Interviewer: The target is a riboflavin biosynthesis protein from Planctomycetota.

Target sequence: MNIFSHSITAAQLHGCVAIGNFDGVHLGHAVMLTELRTLAAEQGTQAVAVTFDPHPITVLRPEFTPPILTTVEDRIELLRAAGADSVIVLPVTKSLLEMTAEQFFQAVILETFHAQGVVEGPNFRFGRDRKGDTAMLQGFCDRASLPCRIVRPVEVNGQLISSSRIRELLCSRALRQAVELLGHTYRMTGVVRRGAGRGATIGFPTANLAEVATLLPAHGVYGGQTMLDGKCYPVAVSIGPNPTFGEHREKVECHIDGFSGDLYDKVLLVDLLSEIRPLQSFDSIERLVQQIREDVATTRRLQTPVCDRR

Starting binder: MKVKPFSRPEEKKARLRFRSLRKFLPEEKREEFEEEFEKLLKEFREGKIDKRDTLIKLQEAFVKIFNR

Here is the predicted structure of the unmutated complex.
Amino acid sequence: MNIFSHSITAAQLHGCVAIGNFDGVHLGHAVMLTELRTLAAEQGTQAVAVTFDPHPITVLRPEFTPPILTTVEDRIELLRAAGADSVIVLPVTKSLLEMTAEQFFQAVILETFHAQGVVEGPNFRFGRDRKGDTAMLQGFCDRASLPCRIVRPVEVNGQLISSSRIRELLCSRALRQAVELLGHTYRMTGVVRRGAGRGATIGFPTANLAEVATLLPAHGVYGGQTMLDGKCYPVAVSIGPNPTFGEHREKVECHIDGFSGDLYDKVLLVDLLSEIRPLQSFDSIERLVQQIREDVATTRRLQTPVCDRR
Amino acid sequence: MKVKPFSRPEEKKARLRFRSLRKFLPEEKREEFEEEFEKLLKEFREGKIDKRDTLIKLQEAFVKIFNR
């Protein structure tokens, strides 16, 4: 029994596979999954996406780990929505990361997944020190009589779509451009905690998000939406320190319009729809309250009345 | 009754994916992709395909047109 078999069900074996981090499940990934479905249909089997948890750089270089764009749960849902029949989440261990490209191909692709075909992106790297590339993968597949397809690049201005570019866009106040590369809304996931309570005092109760699992976009006020108990609510989201109260700590404050109820210690999923404005300092509480009303009105105009799960 | 944009949340996801994918096609291929999208929306509205199948078929249409 190899080290990965306990995390894989029999229903996930003998498919065609596409292996990647898939963070964000952007349009480059969606194209890969489309090609994967085509190959799987030709082989009479399933399209299986294989992702990693945690990201390999987290284990290799923890101090350089970029924030993730998608939680593992959201990534699985997005991969399925983009065409995967099932998703394998490989736990990342030192022994996995120490495999040479040939060892990874033999032990993981052939002997663990029993792959009937492989689809990969043009920048795919694998094996120890990232020495495996698409040319090596093709060679391994040819020797094993295994169909292998390297997808045509999907580019913007001569650059491939990448999770790194999407992180840059989110952090530079370019939400619309990031969503264009993703092909779906950007979602923040966090836990509602008690804050200073100032929102309730000024007539705008807020949910303070802590333990945010995904990348925080650039500071600012955003319009978004959340699903609570089967109903979609507009959300005005403030990211960054609150300059009106002299605060310097990073904060994520959500006003969920039209919701009343206890959310403390619950996970909140907020889909970001638009950037509304930069953070501002206000001379008075009255001006702050007026601006919050305007932010909520803007957010309501962005909404559909019903939001979906992924 | 007229088309109710808010009663079709599933169409919103398909339209977002369509607009995003369309930007990666040369101008001369965009009309063909738009025609494919409208056919898929019609099938979805008629209940012939569900939301997931609509997105998958949209991506399939994109890949076919993109690779030509």

Designer: Every structure and effect discussed here is a computed prediction, not a measurement.

Interviewer: If I introduce L16F+K23M into the binder, does binding go down?

Designer: Yes, predicted binding drops sharply. Binder Leu16, in helix 1, sits against target Val179, Gly183 and His184, and binder Lys23 forms a salt bridge with target Glu180. The mutant has no reliable placement. The larger ring may crowd its site, and methionine cannot keep the charge pair, but their effects can't be separated.

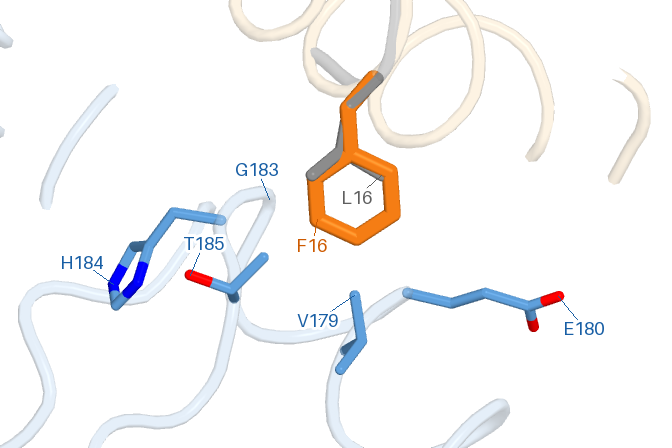
L16F laid onto the earlier pose by target Val179, Gly183 and His184, with the old side chain gray, the new one orange and target residues blue. Here and below, any dashes link polar atoms that lie close in one sampled model; the text follows the consensus of the predictions, so the two can differ.

Interviewer: Should L21E+F24W go into the affinity-maturation round?

Designer: No, it is predicted to undermine binding badly. Binder Leu21 and Phe24, in helix 1, both touch target Leu27, and the ring also reaches target Val154, Glu155, Val156 and Ile161. No convincing complex emerges for the mutant. This largely hydrophobic patch may reject the charge, the bigger ring or both.

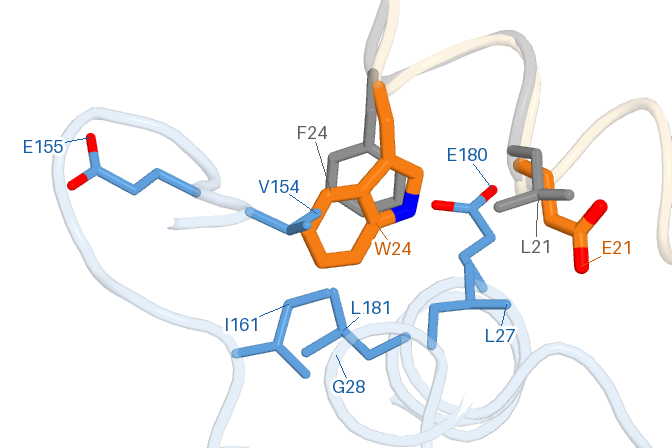
L21E+F24W overlaid on the earlier pose, near target Leu27, Val154 and Ile161.

Interviewer: Does E10D improve complementarity with the target?

Designer: No, predicted binding is about unchanged. Binder Glu10, in helix 1, only grazes target Asp308. Aspartate puts a like charge near that residue, apparently at little cost.

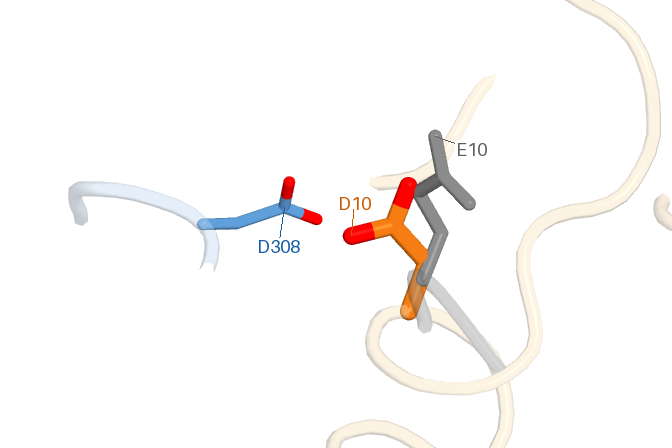
E10D beside target Asp308.

Interviewer: So if I introduce P9K, does binding go down?

Designer: Yes, it drops steeply in the prediction. Binder Pro9, at the start of helix 1, rests on target Val306, and with lysine the binder's position becomes uncertain. A flexible, charged chain may be a poor substitute for that compact, nonpolar ring.

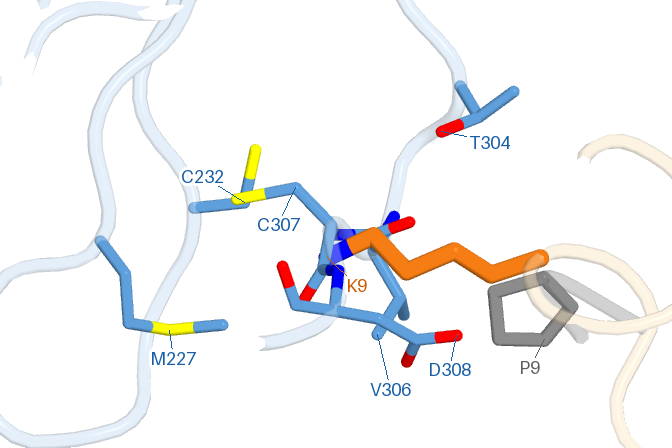
P9K overlaid on the earlier pose, near target Thr304, Val306 and Asp308.

Interviewer: Should K23N+F24N go into affinity maturation?

Designer: No, modelled binding suffers greatly, and there is no dependable pose. Short, neutral, polar asparagines probably replace neither the salt bridge to target Glu180 nor the hydrophobic cover over target Leu27 and Ile161.

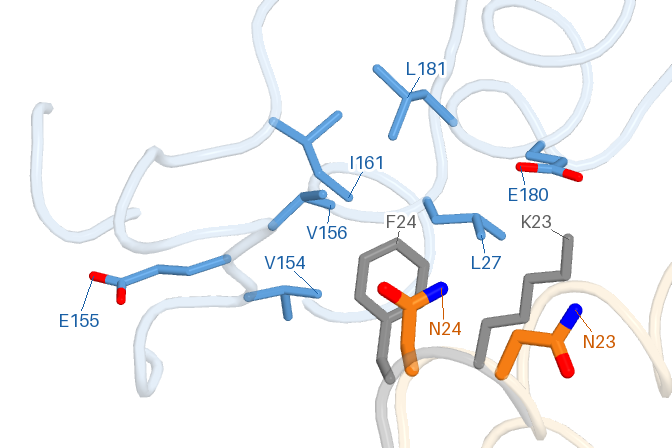
K23N+F24N overlaid on the earlier pose, near target Leu27, Ile161 and Glu180.

Interviewer: Does F6V+E60R improve the fit at the interface?

Designer: No, predicted binding is far worse. Binder Phe6, in a loop, lies against target Pro305, and binder Glu60, in helix 3, against target Thr34. Valine may fall short, or arginine may be repelled by target Arg37, but the mutant's pose is too uncertain to tell.

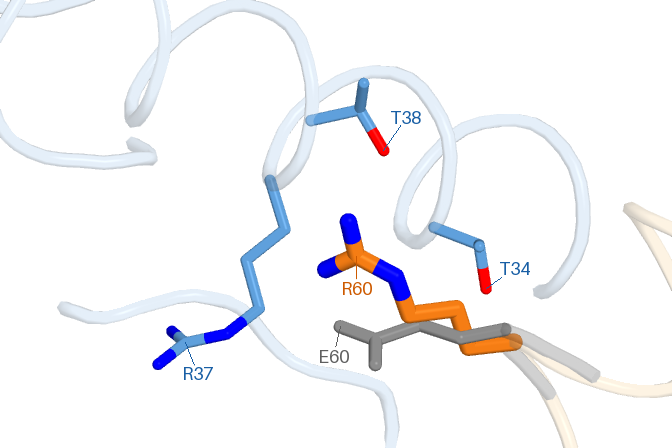
E60R with target Thr34, Arg37 and Thr38.

Interviewer: If I introduce F24L, does binding go down?

Designer: No, predicted binding goes up a lot, and this becomes the running best. Binder Leu24 keeps target Leu27, Val154 and Ile161 while letting go of Glu155 and Val156. Elsewhere, binder Arg17 settles against target Gly183. I infer that the patch suits a medium-sized aliphatic side chain better than an aromatic or polar one.

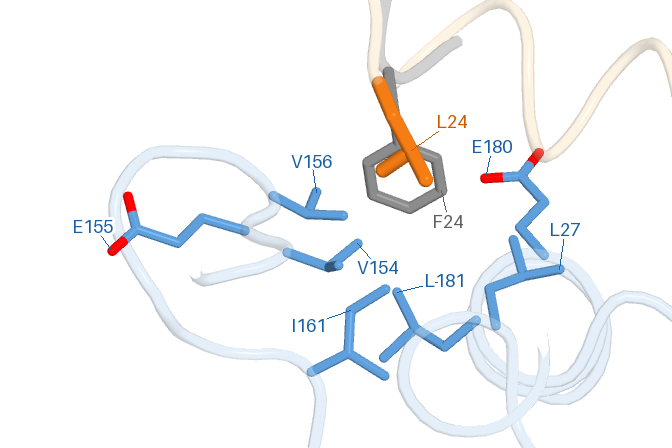
F24L with target Leu27, Val154 and Ile161.

Interviewer: Should L16V+N67T go into the maturation round?

Designer: No, it is expected to weaken binding severely against the running best. The pose shifts, and binder residue 16 leaves target Val179, Gly183 and His184 for Pro305. In helix 3, binder Thr67 lacks the hydrogen bond that asparagine makes to target Glu35, and binder Ser20 also loses target Glu180. Either mutation could be responsible.

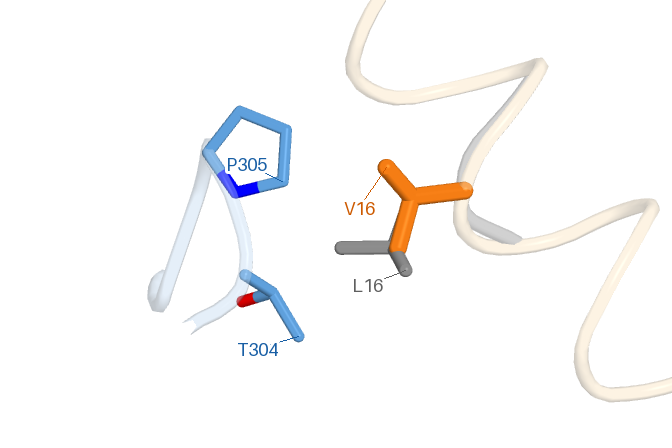
L16V near target Thr304 and Pro305, with the old binder laid onto the new pose.

Interviewer: Does L55Y+N67R improve complementarity?

Designer: Yes, predicted binding improves, and both mutations join F24L in the running best. In helix 3, binder Tyr55 leans on target Ala81, which leucine only brushes. Binder Arg67 turns the hydrogen bond with target Glu35 into a salt bridge. It also lies along target Arg152 and hydrogen-bonds to its backbone, despite their like charges. These gains seem to outweigh losses elsewhere, including binder Arg17's packing against target Gly183, though neither mutation is tested alone.

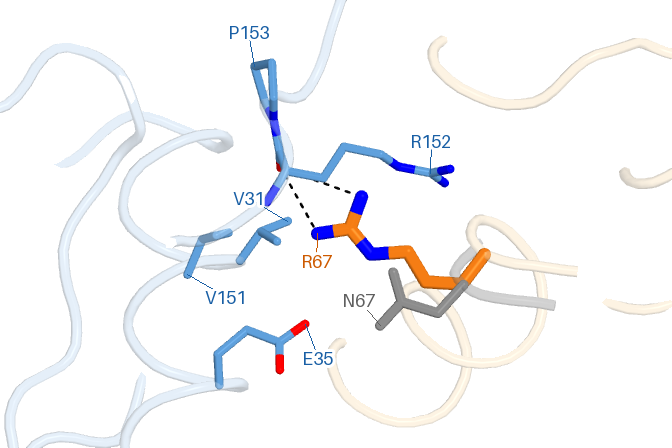
N67R with target Val31, Glu35 and Arg152.

Interviewer: So if I add R8P, does binding go down?

Designer: No, it holds steady in the prediction, and the running best stays. Neither residue at this binder loop position makes lasting contact with the target.

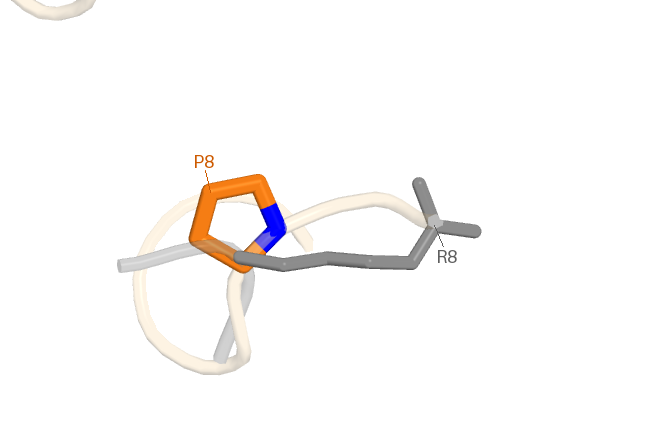
R8P, with no target residue close enough to draw.

Interviewer: Should K12G+Y55I go into affinity maturation?

Designer: Yes, it seems to boost predicted binding, and both are carried forward. Binder Lys12, in helix 1, rests on target Thr304, whereas glycine just skims Pro305. Binder Ile55 hardly reaches target Ala81. Both positions thus lose contact, which doesn't explain the gain. Binder Arg17 does regain its packing against target Gly183, so less bulk may let the helices seat better.

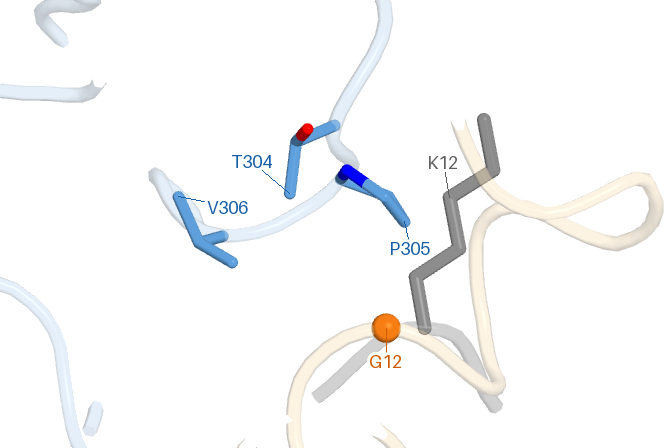
K12G with target Thr304, Pro305 and Val306.

Interviewer: Does S20V+I55L make the interface more complementary?

Designer: No, computed binding worsens greatly. Binder Ser20, in helix 1, touches target Glu180, but valine moves onto Val179 and Gly183. The pose shifts, and binder Leu16 loses target Val179, Gly183 and His184. New helix 3 contacts, including a salt bridge from binder Glu60 to target Arg37, don't compensate. Binder residue 55 still only grazes target Ala81, so I suspect that valine displaces Leu16.

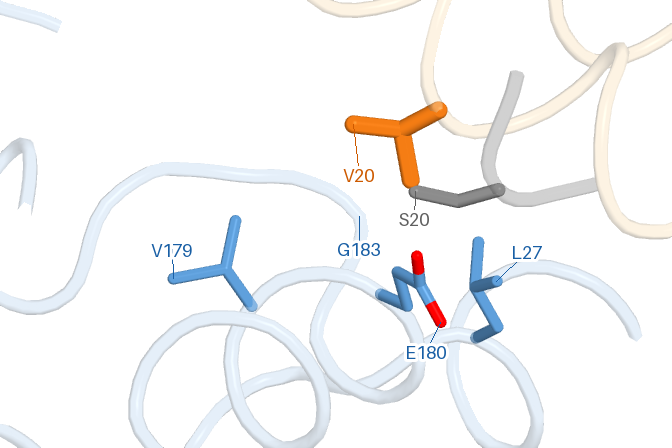
S20V with target Val179, Glu180 and Gly183.

Interviewer: If I introduce S20N+F62I, does binding go down?

Designer: Yes, predicted binding falls a long way, with no trustworthy pose. Asparagine may be too large for serine's place beside target Glu180. But binder Phe62, in helix 3, covers target Val31, and losing that ring could matter as much.

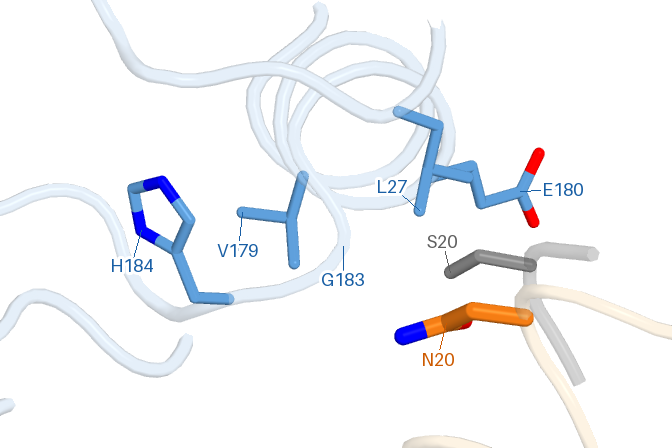
S20N with target Leu27, Val179, Glu180 and Gly183.

Interviewer: Should K2A+P5Y go into the maturation round?

Designer: It's optional, since predicted binding seems unaffected, and it isn't kept. Both sit in the binder's opening loop. Position 2 has no persistent contact either way, and position 5 only skims the target around Gln303.

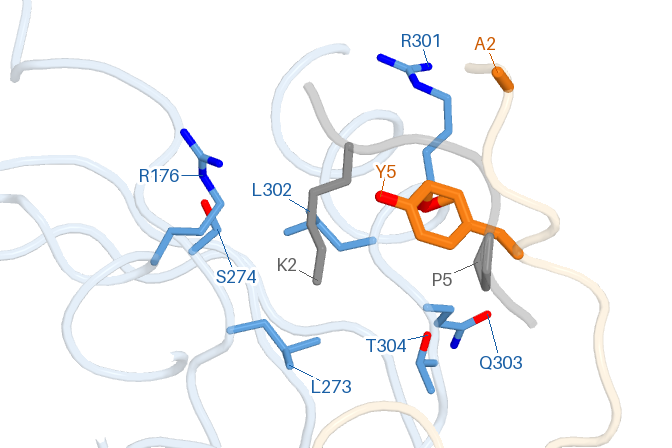
K2A+P5Y with target Arg301, Gln303 and Thr304.

Interviewer: Does R8P improve complementarity on the present running best?

Designer: No, modelled binding is again about the same, so binder Arg8 stays. Arginine and proline alike make only glancing contact with target Pro305.

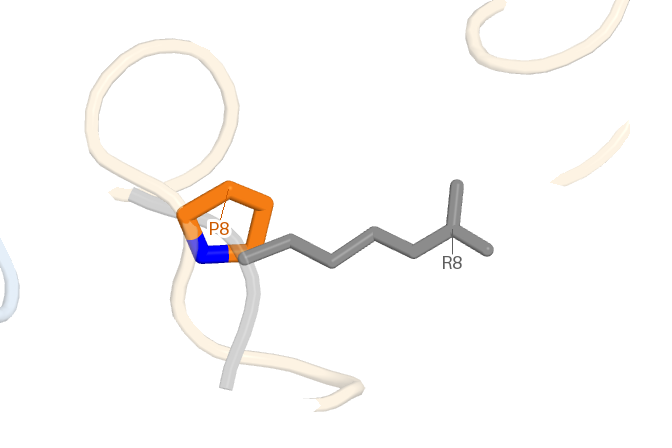
R8P, with no target residue near enough to show.

Interviewer: So if I introduce I49R, does binding go down?

Designer: No, it is predicted to hold steady, and it isn't carried forward. This binder loop position has no stable target contact before or after. Binder Lys13 loses its hydrogen bond to the backbone of target Arg309, with little apparent effect.

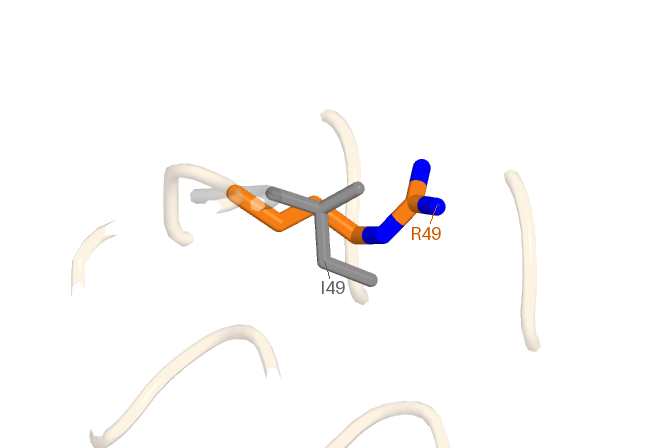
I49R, with no target residue within drawing range.

Interviewer: Should K13R+S20G go into affinity maturation?

Designer: It's optional; computed binding hardly moves, and the running best stands. In helix 1, binder Arg13 keeps lysine's contacts with target Val306, Asp308 and Arg309, adding a hydrogen bond to the Asp308 backbone. Binder Gly20 only brushes target Leu27 and Glu180, while binder Leu16 trades target Gly183 for Leu273. Keeping one position positive and the other small appears to be tolerated.

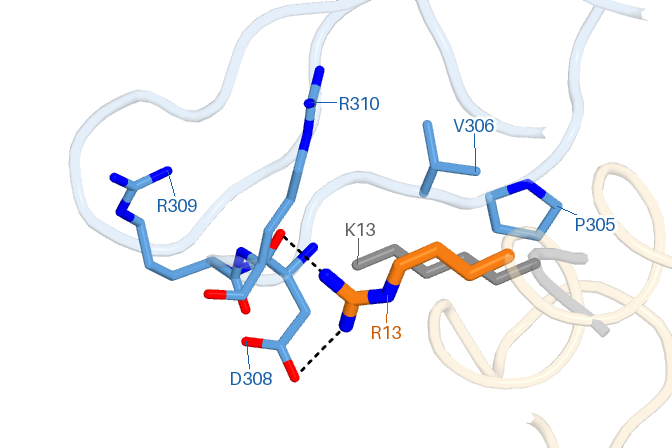
K13R with target Val306, Asp308 and Arg309.

Interviewer: Which design comes out best overall?

Designer: The one carrying K12G+F24L+L55I+N67R relative to the start. It is predicted to bind far better than the starting binder, with a confidently modelled interface.

Final sequence: MKVKPFSRPEEGKARLRFRSLRKLLPEEKREEFEEEFEKLLKEFREGKIDKRDTIIKLQEAFVKIFRR

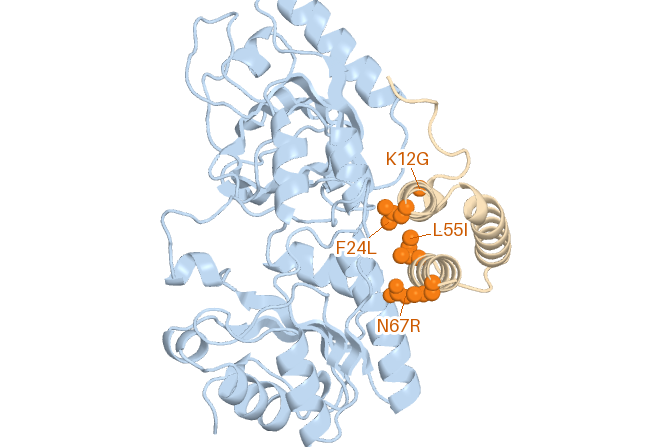
The whole final complex, with the target pale blue, the binder pale orange and the side chains that differ from the start as orange spheres.

Interviewer: What does this target want from a binder?

Designer: In helix 1, the predictions favor leucine at 24 against target Leu27 and Ile161, the only gain traced to a single mutation. They also favor keeping binder Pro9 by the target's Pro305 and Val306. Paired mutations give less direct support for binder Leu16 on target Val179, Gly183 and His184, binder Leu21 on target Leu27, and a small residue at binder position 20.

The favored design also meets the target's acids with positive side chains: binder Lys13 and Lys51 at target Asp308, Lys23 at target Glu180, and Arg67 at target Glu35. In helix 3, binder Phe62 and Val63 cover target Val31, and binder Arg52 and Gln59 hydrogen-bond to the target backbone, though none of these is tested alone.

The predictions argue against lysine at binder position 9 and, with the caution due to paired mutations, against charge at 21, tryptophan or asparagine at 24, phenylalanine or valine at 16, neutral residues at 23, and valine or asparagine at 20. The changes tried at binder positions 2, 5, 8, 10 and 49 make little predicted difference.